The target was a DinB-like domain-containing protein from Bacteroidota.

Target sequence: MDTHEIQTALEKSIEYYKKSLFEYSSEQFVTKPNEQEWSIGQMYEHICMSALYFFFKRANYCLEQRNGQIGGDKNIYGEKQFKYNSFPPTQLKIPEALKGPEPVAKAQEDYLVLLDQIMIQGKILAERIPADRGEYKCIQPAFGWLNAHEWFWLNEQHFRHHLLQKARIDSFLINVNN

Starting minibinder sequence: SEEELVKRILKKLRRKLKEVKKLHKEGKISDEEFEKRSSKIIDLIESVKITVRIGLIPYIKFVAKLV

The predicted pose of the binder on its target:
């Protein structure tokens, strides 16, 4: 997919997350299904911060030729990630010893602003990345060396991935009301 | 074991960062070289942490080969 097709797919996910945002009460937004799972607000925090400060940050590093290198290959997992263009549907449980602080949700309305910021930054990247030769890469610890285009697409894949988690949380919130 | 691997990677990266800070404090590298080296190490530490949070822990083995 070219960057404009990736951006169109990302904007579809963004619009869905924005529309759904208005459907949560303040209480629902911060309610955890259990101690081991995030609230919907924590999920919004995770996808928004990952987009701005991980995926897009690394895409920009590639364009700026910062903190990476010319060349390098994806490993076998990186090749599979971009063969299927989707994160694995089953996530491994994070071991208790490796858990960092959980995401801390902001006020619900802040995510409308952050999702709009992601949309704008995504449009800018979609215009800039096609001129990049893809030779400068930043390491992704699980996938190997990725260029700007791959970092940009990984964010869209990550947004789609969390739709499964959203569906599970939404189902929990409906059942609690019944 | 994968948990222990991630801990070893982070410990090694933090040690490398301390070494770069020491070289800078001793005047052995410039401010520019310090910023370049430290920024790269900090970025890699952040990348490992986020990769763990995303649930890709089994795949992190390849970073250990680079450090």
């Amino acid at each position: 997919m070219d960057t404009h097709e990736i951006q169109t797919a990302l904007e579809k996910s963004i619009e869905y997350y924005k529309k759904s945002l208005f459907e949560y009460s303040s209480e629902q937004f911060v309610t955890k299904p259990n101690e081991q799972e995030w609230s919907i607000g924590q999920m919004y925090e995770h996808i928004c911060m990952s987009a701005l400060y991980f995926f897009f940050k690394r895409a920009n590093y590639c364009l700026e030729q910062r903190n990476g290198q010319i060349g390098g290959d994806k490993n076998i997992y990186g090749e599979k990630q971009f063969k299927y263009n989707s994160f694995p549907p089953t996530q491994l449980k994070i071991p208790e010893a490796l858990k960092g602080p959980e995401p801390v949700a902001k006020a619900q309305e802040d995510y409308l602003v952050l999702l709009d910021q992601i949309m704008i930054q995504g449009k800018i990247l979609a215009e800039r990345i096609p001129a990049d030769r893809g030779e400068y890469k930043c390491i992704q610890p699980a996938f190997g060396w990725l260029n700007a285009h791959e970092w940009f697409w990984l964010n869209e894949q990550h947004f789609r991935h969390h739709l499964l988690q959203k569906a599970r949380i939404d189902s929990f919130l409906i059942n609690v009301n019944n | 074991s994968e948990e222990e691997l991630v801990k070893r990677i982070l410990k090694k990266l933090r040690r490398k960062l301390k070494e770069v800070k020491k070289l800078h404090k001793e005047g052995k590298i410039s401010d520019e070289e310090f910023e370049k080296r430290s920024s790269k190490i900090i970025d890699l530490i952040e990348s490992v942490k986020i990769t763990v949070r995303i649930g890709l822990i089994p795949y992190i083995k390849f970073v250990a080969k680079l450090v």

All structures and outcomes described here came from computation, and none was measured in an experiment.

The predicted effect of R53S/V63A was to weaken binding. Binder R53 had packed against target W38 and H46 and hydrogen-bonded to the P101 backbone, whereas serine hardly reached the target. A63 kept the valine's contact with target P141. The lost reach of arginine was a plausible cause, though the substitutions were not tested separately.

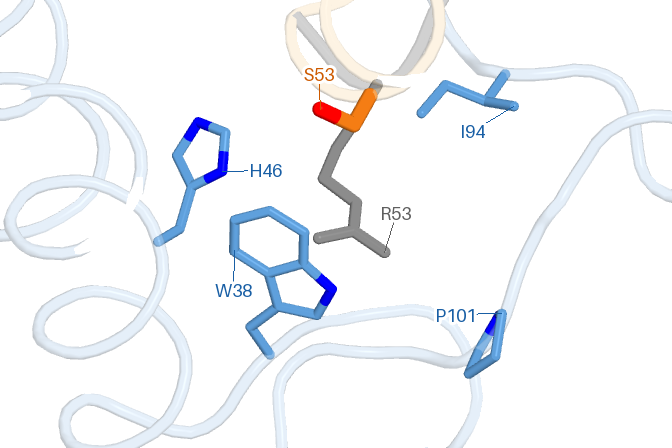
R53S beside target W38, H46, I94 and P101, with the old side chain gray, the new one orange and target residues blue. Throughout, dashed lines are the polar contacts of just the one model drawn; the text follows the consensus of the predictions, so the two can differ.

According to the structural model, D43Q/E46R decreased binding. Both acidic residues of binder helix 2 had formed salt bridges, D43 with target R58 and E46 with target K57. Q43 hydrogen-bonded to target R58 and Y61, but both bridges disappeared and R46 only grazed R58. This basic patch probably preferred negative charge opposite it.

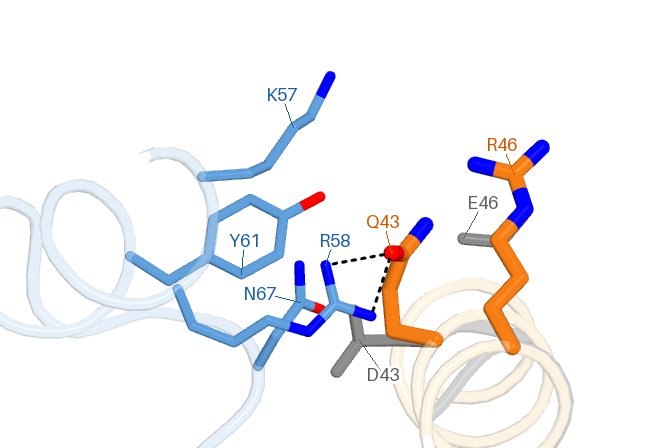
D43Q/E46R with target K57, R58, Y61 and N67.

Against the reference, still the starting design, E3L/G55L likely lost heavily on binding. In helix 1, E3 had rested on target P95 and L98, while loop residue G55 lay just within reach of target L92. The mutant could not be placed reliably on the target, leaving no new contacts to interpret.

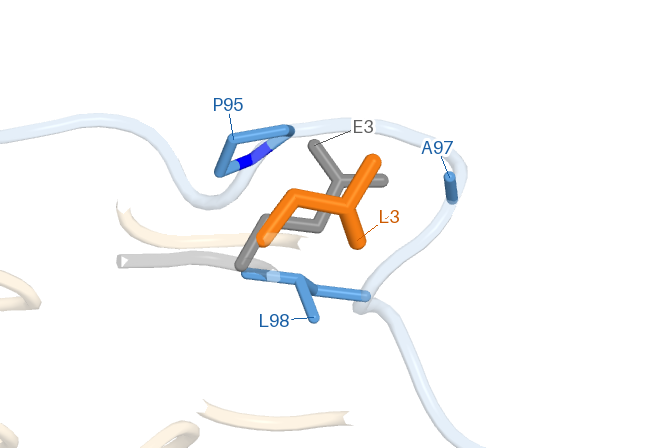
E3L with target P95, A97 and L98.

E3I/G55E was predicted to weaken binding. I3 preserved the packing on target P95 and L98, and E55 only brushed target Q91 and L92. Elsewhere, binder K7 and D43 lost packing on target L98 and R58, respectively. Both mutants that replaced G55 had fared worse, so the loop may have needed glycine's small size or backbone freedom.

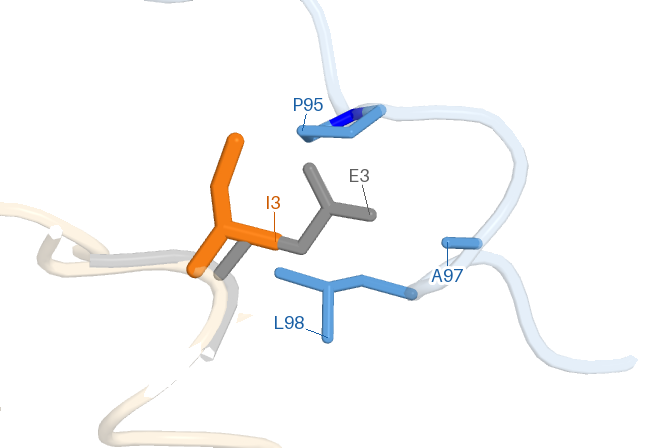
E3I with target P95, A97 and L98.

In the model, I54L/V63F increased binding, and it became the reference. At the end of helix 2, L54 kept the contact with target H158 but gave up those with F87 and Q91. In helix 3, F63 covered target I139 as well as P141, and binder D43 gained hydrogen bonds to target Y61 and N67. The larger ring plausibly buried more hydrophobic surface, although its share of the gain was not isolated.

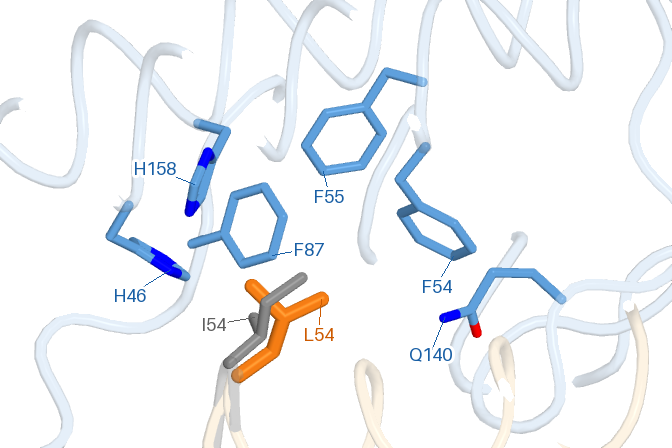
I54L with target H46, F54, F55, F87, Q140 and H158.

Against that reference, I60F/F62D likely won on binding, and it was carried forward. In helix 3, F60 lay on target P141 as isoleucine had. D62 traded the ring's packing across target N75, I76 and Y77 for a hydrogen bond and packing at N75 alone. Binder L54 also gained contact with target F55. Aromatic rings often stack well on proline, but either substitution could have helped.

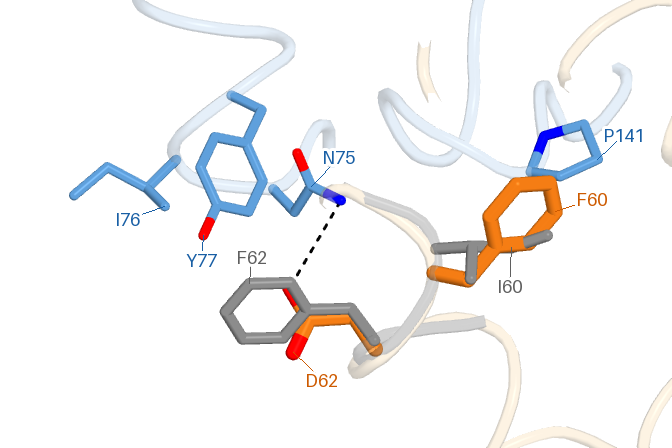
I60F/F62D with target N75, I76, Y77 and P141.

The computed effect of K7M/I50F was to strengthen binding, making this mutant the reference. Binder K7 had by then only skimmed target A97 and L98, whereas methionine packed on L98. Binder F50 extended the isoleucine's contact with target F54 to target S50 and Y53. Better hydrophobic coverage at either site may have outweighed binder R53's loss of packing on target W38 and H46.

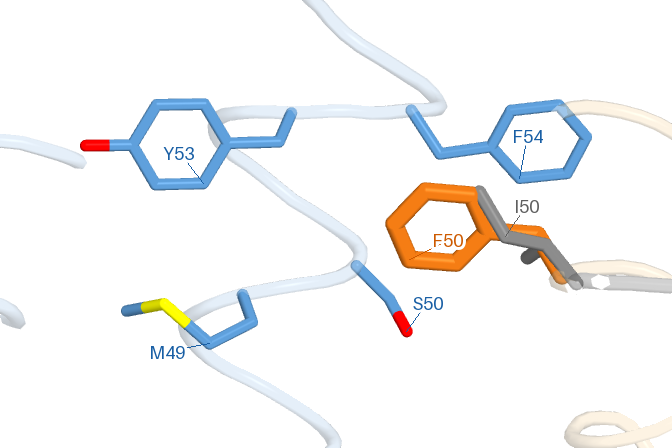
I50F with target M49, S50, Y53 and F54.

According to the model, F50Y/Y59L left binding about the same, and the reference was kept. Binder Y50 stayed on target S50 and F54 but lost Y53, and its hydroxyl found no hydrogen bond to the target. In the binder loop, L59 held target Y77 and A142 but lost P88. Both positions seemed to tolerate some change as long as their main packing survived.

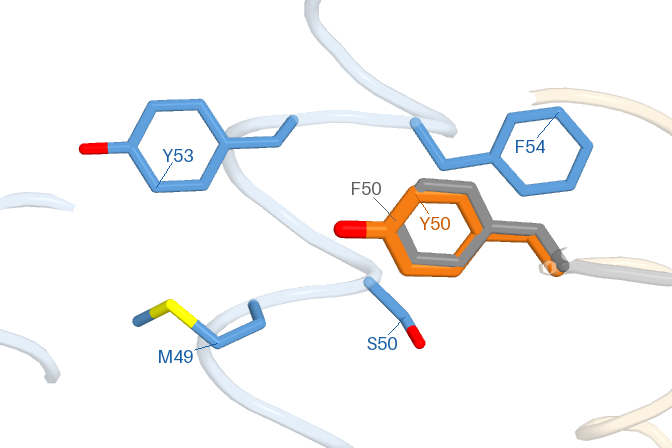
F50Y with target M49, S50, Y53 and F54.

Compared with the reference, V6S/R53Y likely lost on binding by a wide margin. S6 still touched target L98, and binder Y53 packed on target W38 and I94 and hydrogen-bonded to the P101 backbone, where arginine had been making only faint contact. Binder D62 lost its bond to target N75. These contacts did not explain so large a drop, though polar serine may have suited L98 poorly.

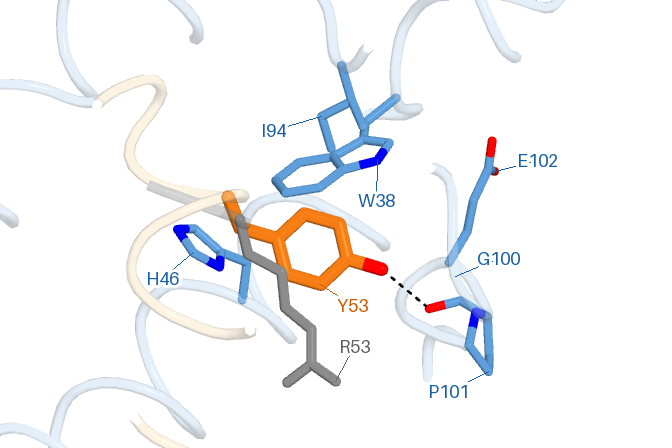
R53Y with target W38, H46, I94, G100, P101 and E102.

V48Y/D62Y was predicted to weaken binding greatly. Y48 in helix 2 packed on target P141, which valine had scarcely touched, but Y62 lost the hydrogen bond to target N75 and found no lasting contact. Binder S39 also lost its bond to target N67, and binder F50 its packing on target S50. The added bulk may have shifted helix 2.

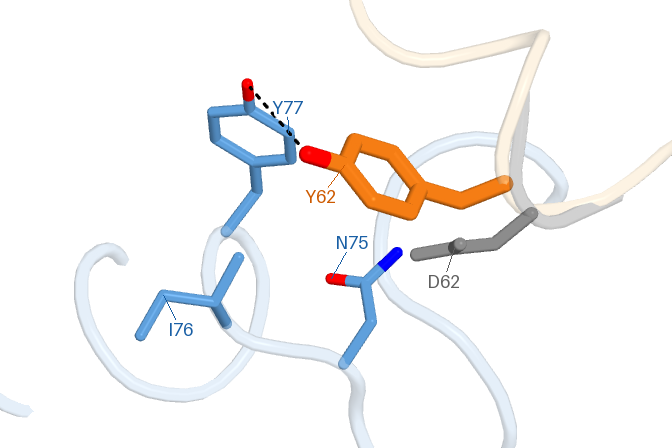
D62Y with target N75, I76 and Y77.

In the structural model, E3I/D62F left binding essentially unaffected, and it was not adopted. I3 matched the glutamate's packing on target P95 and L98. F62 exchanged the hydrogen bond to target N75 for packing along N75, I76 and Y77. That bond therefore looked dispensable, and F60 may have mattered more than D62 in the earlier gain.

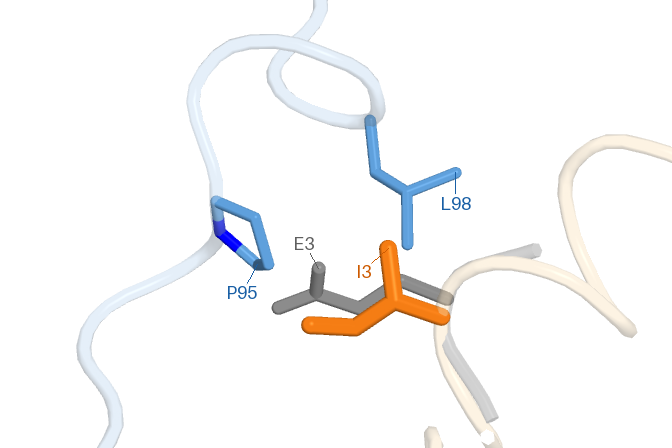
E3I with target P95 and L98.

Against the reference, F50W/L54I likely tied on binding, so nothing was carried forward. Binder W50 kept target S50 and F54 while exchanging Y53 for M49. Binder I54 kept target F55 and H158 while exchanging F54 for F87. These conservative substitutions appeared to redistribute hydrophobic contact without improving it.

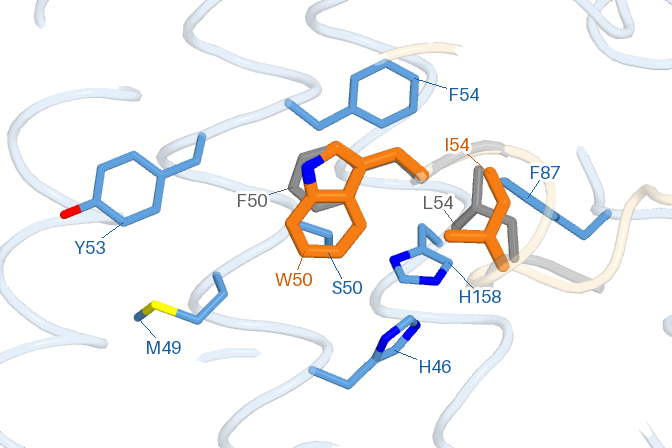
F50W/L54I with target H46, M49, S50, Y53, F54, F87 and H158.

The predicted effect of L56A/F63M was to weaken binding sharply. Loop residue L56 had packed among target P88, A142 and F143, and alanine merely brushed A142. M63 stayed on target P141 but no longer reached I139. Both substitutions removed hydrophobic contact around the same target strand, which probably accounted for the loss.

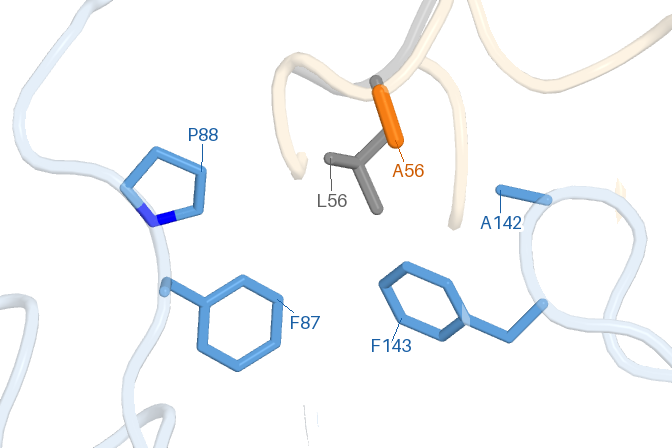
L56A with target F87, P88, A142 and F143.

According to the model, V6K/L54Y decreased binding. K6 hydrogen-bonded to the backbone of target L98. Binder Y54 kept the leucine's contacts and added packing on target H46 and hydrogen bonds to target S50 and Q91. However, binder E3, M7 and T51 lost their packing on target P95, L98 and P141, respectively. The new bonds may have come at the expense of the surrounding fit.

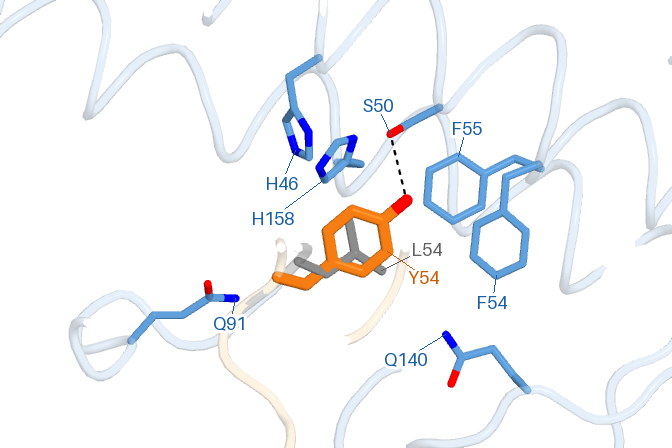
L54Y with target H46, S50, F54, F55, Q91, Q140 and H158.

Set against the reference, M7E/V52L likely lost on binding. E7 still packed on target L98, and L52 in helix 2 now did too, where valine had been only marginally in contact. Binder I57 lost its own contact with L98. A charge beside this leucine, or crowding by L52, could have been responsible.

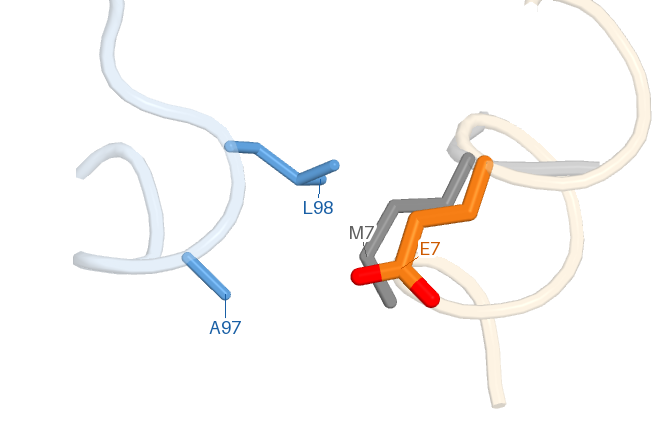
M7E with target A97 and L98.

The best design overall was the reference established by K7M/I50F. It carried K7M/I50F/I54L/I60F/F62D/V63F, had a confidently modelled interface and was predicted to bind far better than the start.

Final sequence: SEEELVMRILKKLRRKLKEVKKLHKEGKISDEEFEKRSSKIIDLIESVKFTVRLGLIPYFKDFAKLV

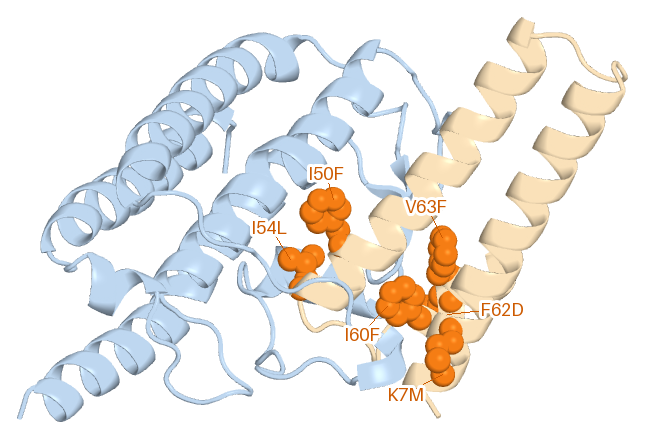
The final complex, with the target pale blue, the binder pale orange and side chains that differ from the start shown as orange spheres.

The predictions favored hydrophobic coverage of several target patches, though paired substitutions left individual contributions uncertain. Binder position 50 suited an aromatic ring against target S50 and F54, and position 54 suited leucine or isoleucine against target F55 and H158. Binder L56, F60 and F63 supplied large nonpolar side chains to the target's I139 to F143 stretch, while V6, M7 and I57 gathered around target L98. On the polar side, the predictions favored acidic D43 and E46 opposite target K57 and R58. Binder positions 3, 59 and 62 appeared more forgiving, accepting isoleucine, leucine and phenylalanine, respectively.

The changes to avoid, judging by the disfavored mutants, were removing those acidic charges, replacing binder G55, trimming L56 or F63, and putting polar or charged residues at binder positions 6 and 7. Every mutant that replaced R53, enlarged V48 or V52, or put tyrosine at 54 or 62 also had weaker predicted binding, even when the new side chain made additional contacts.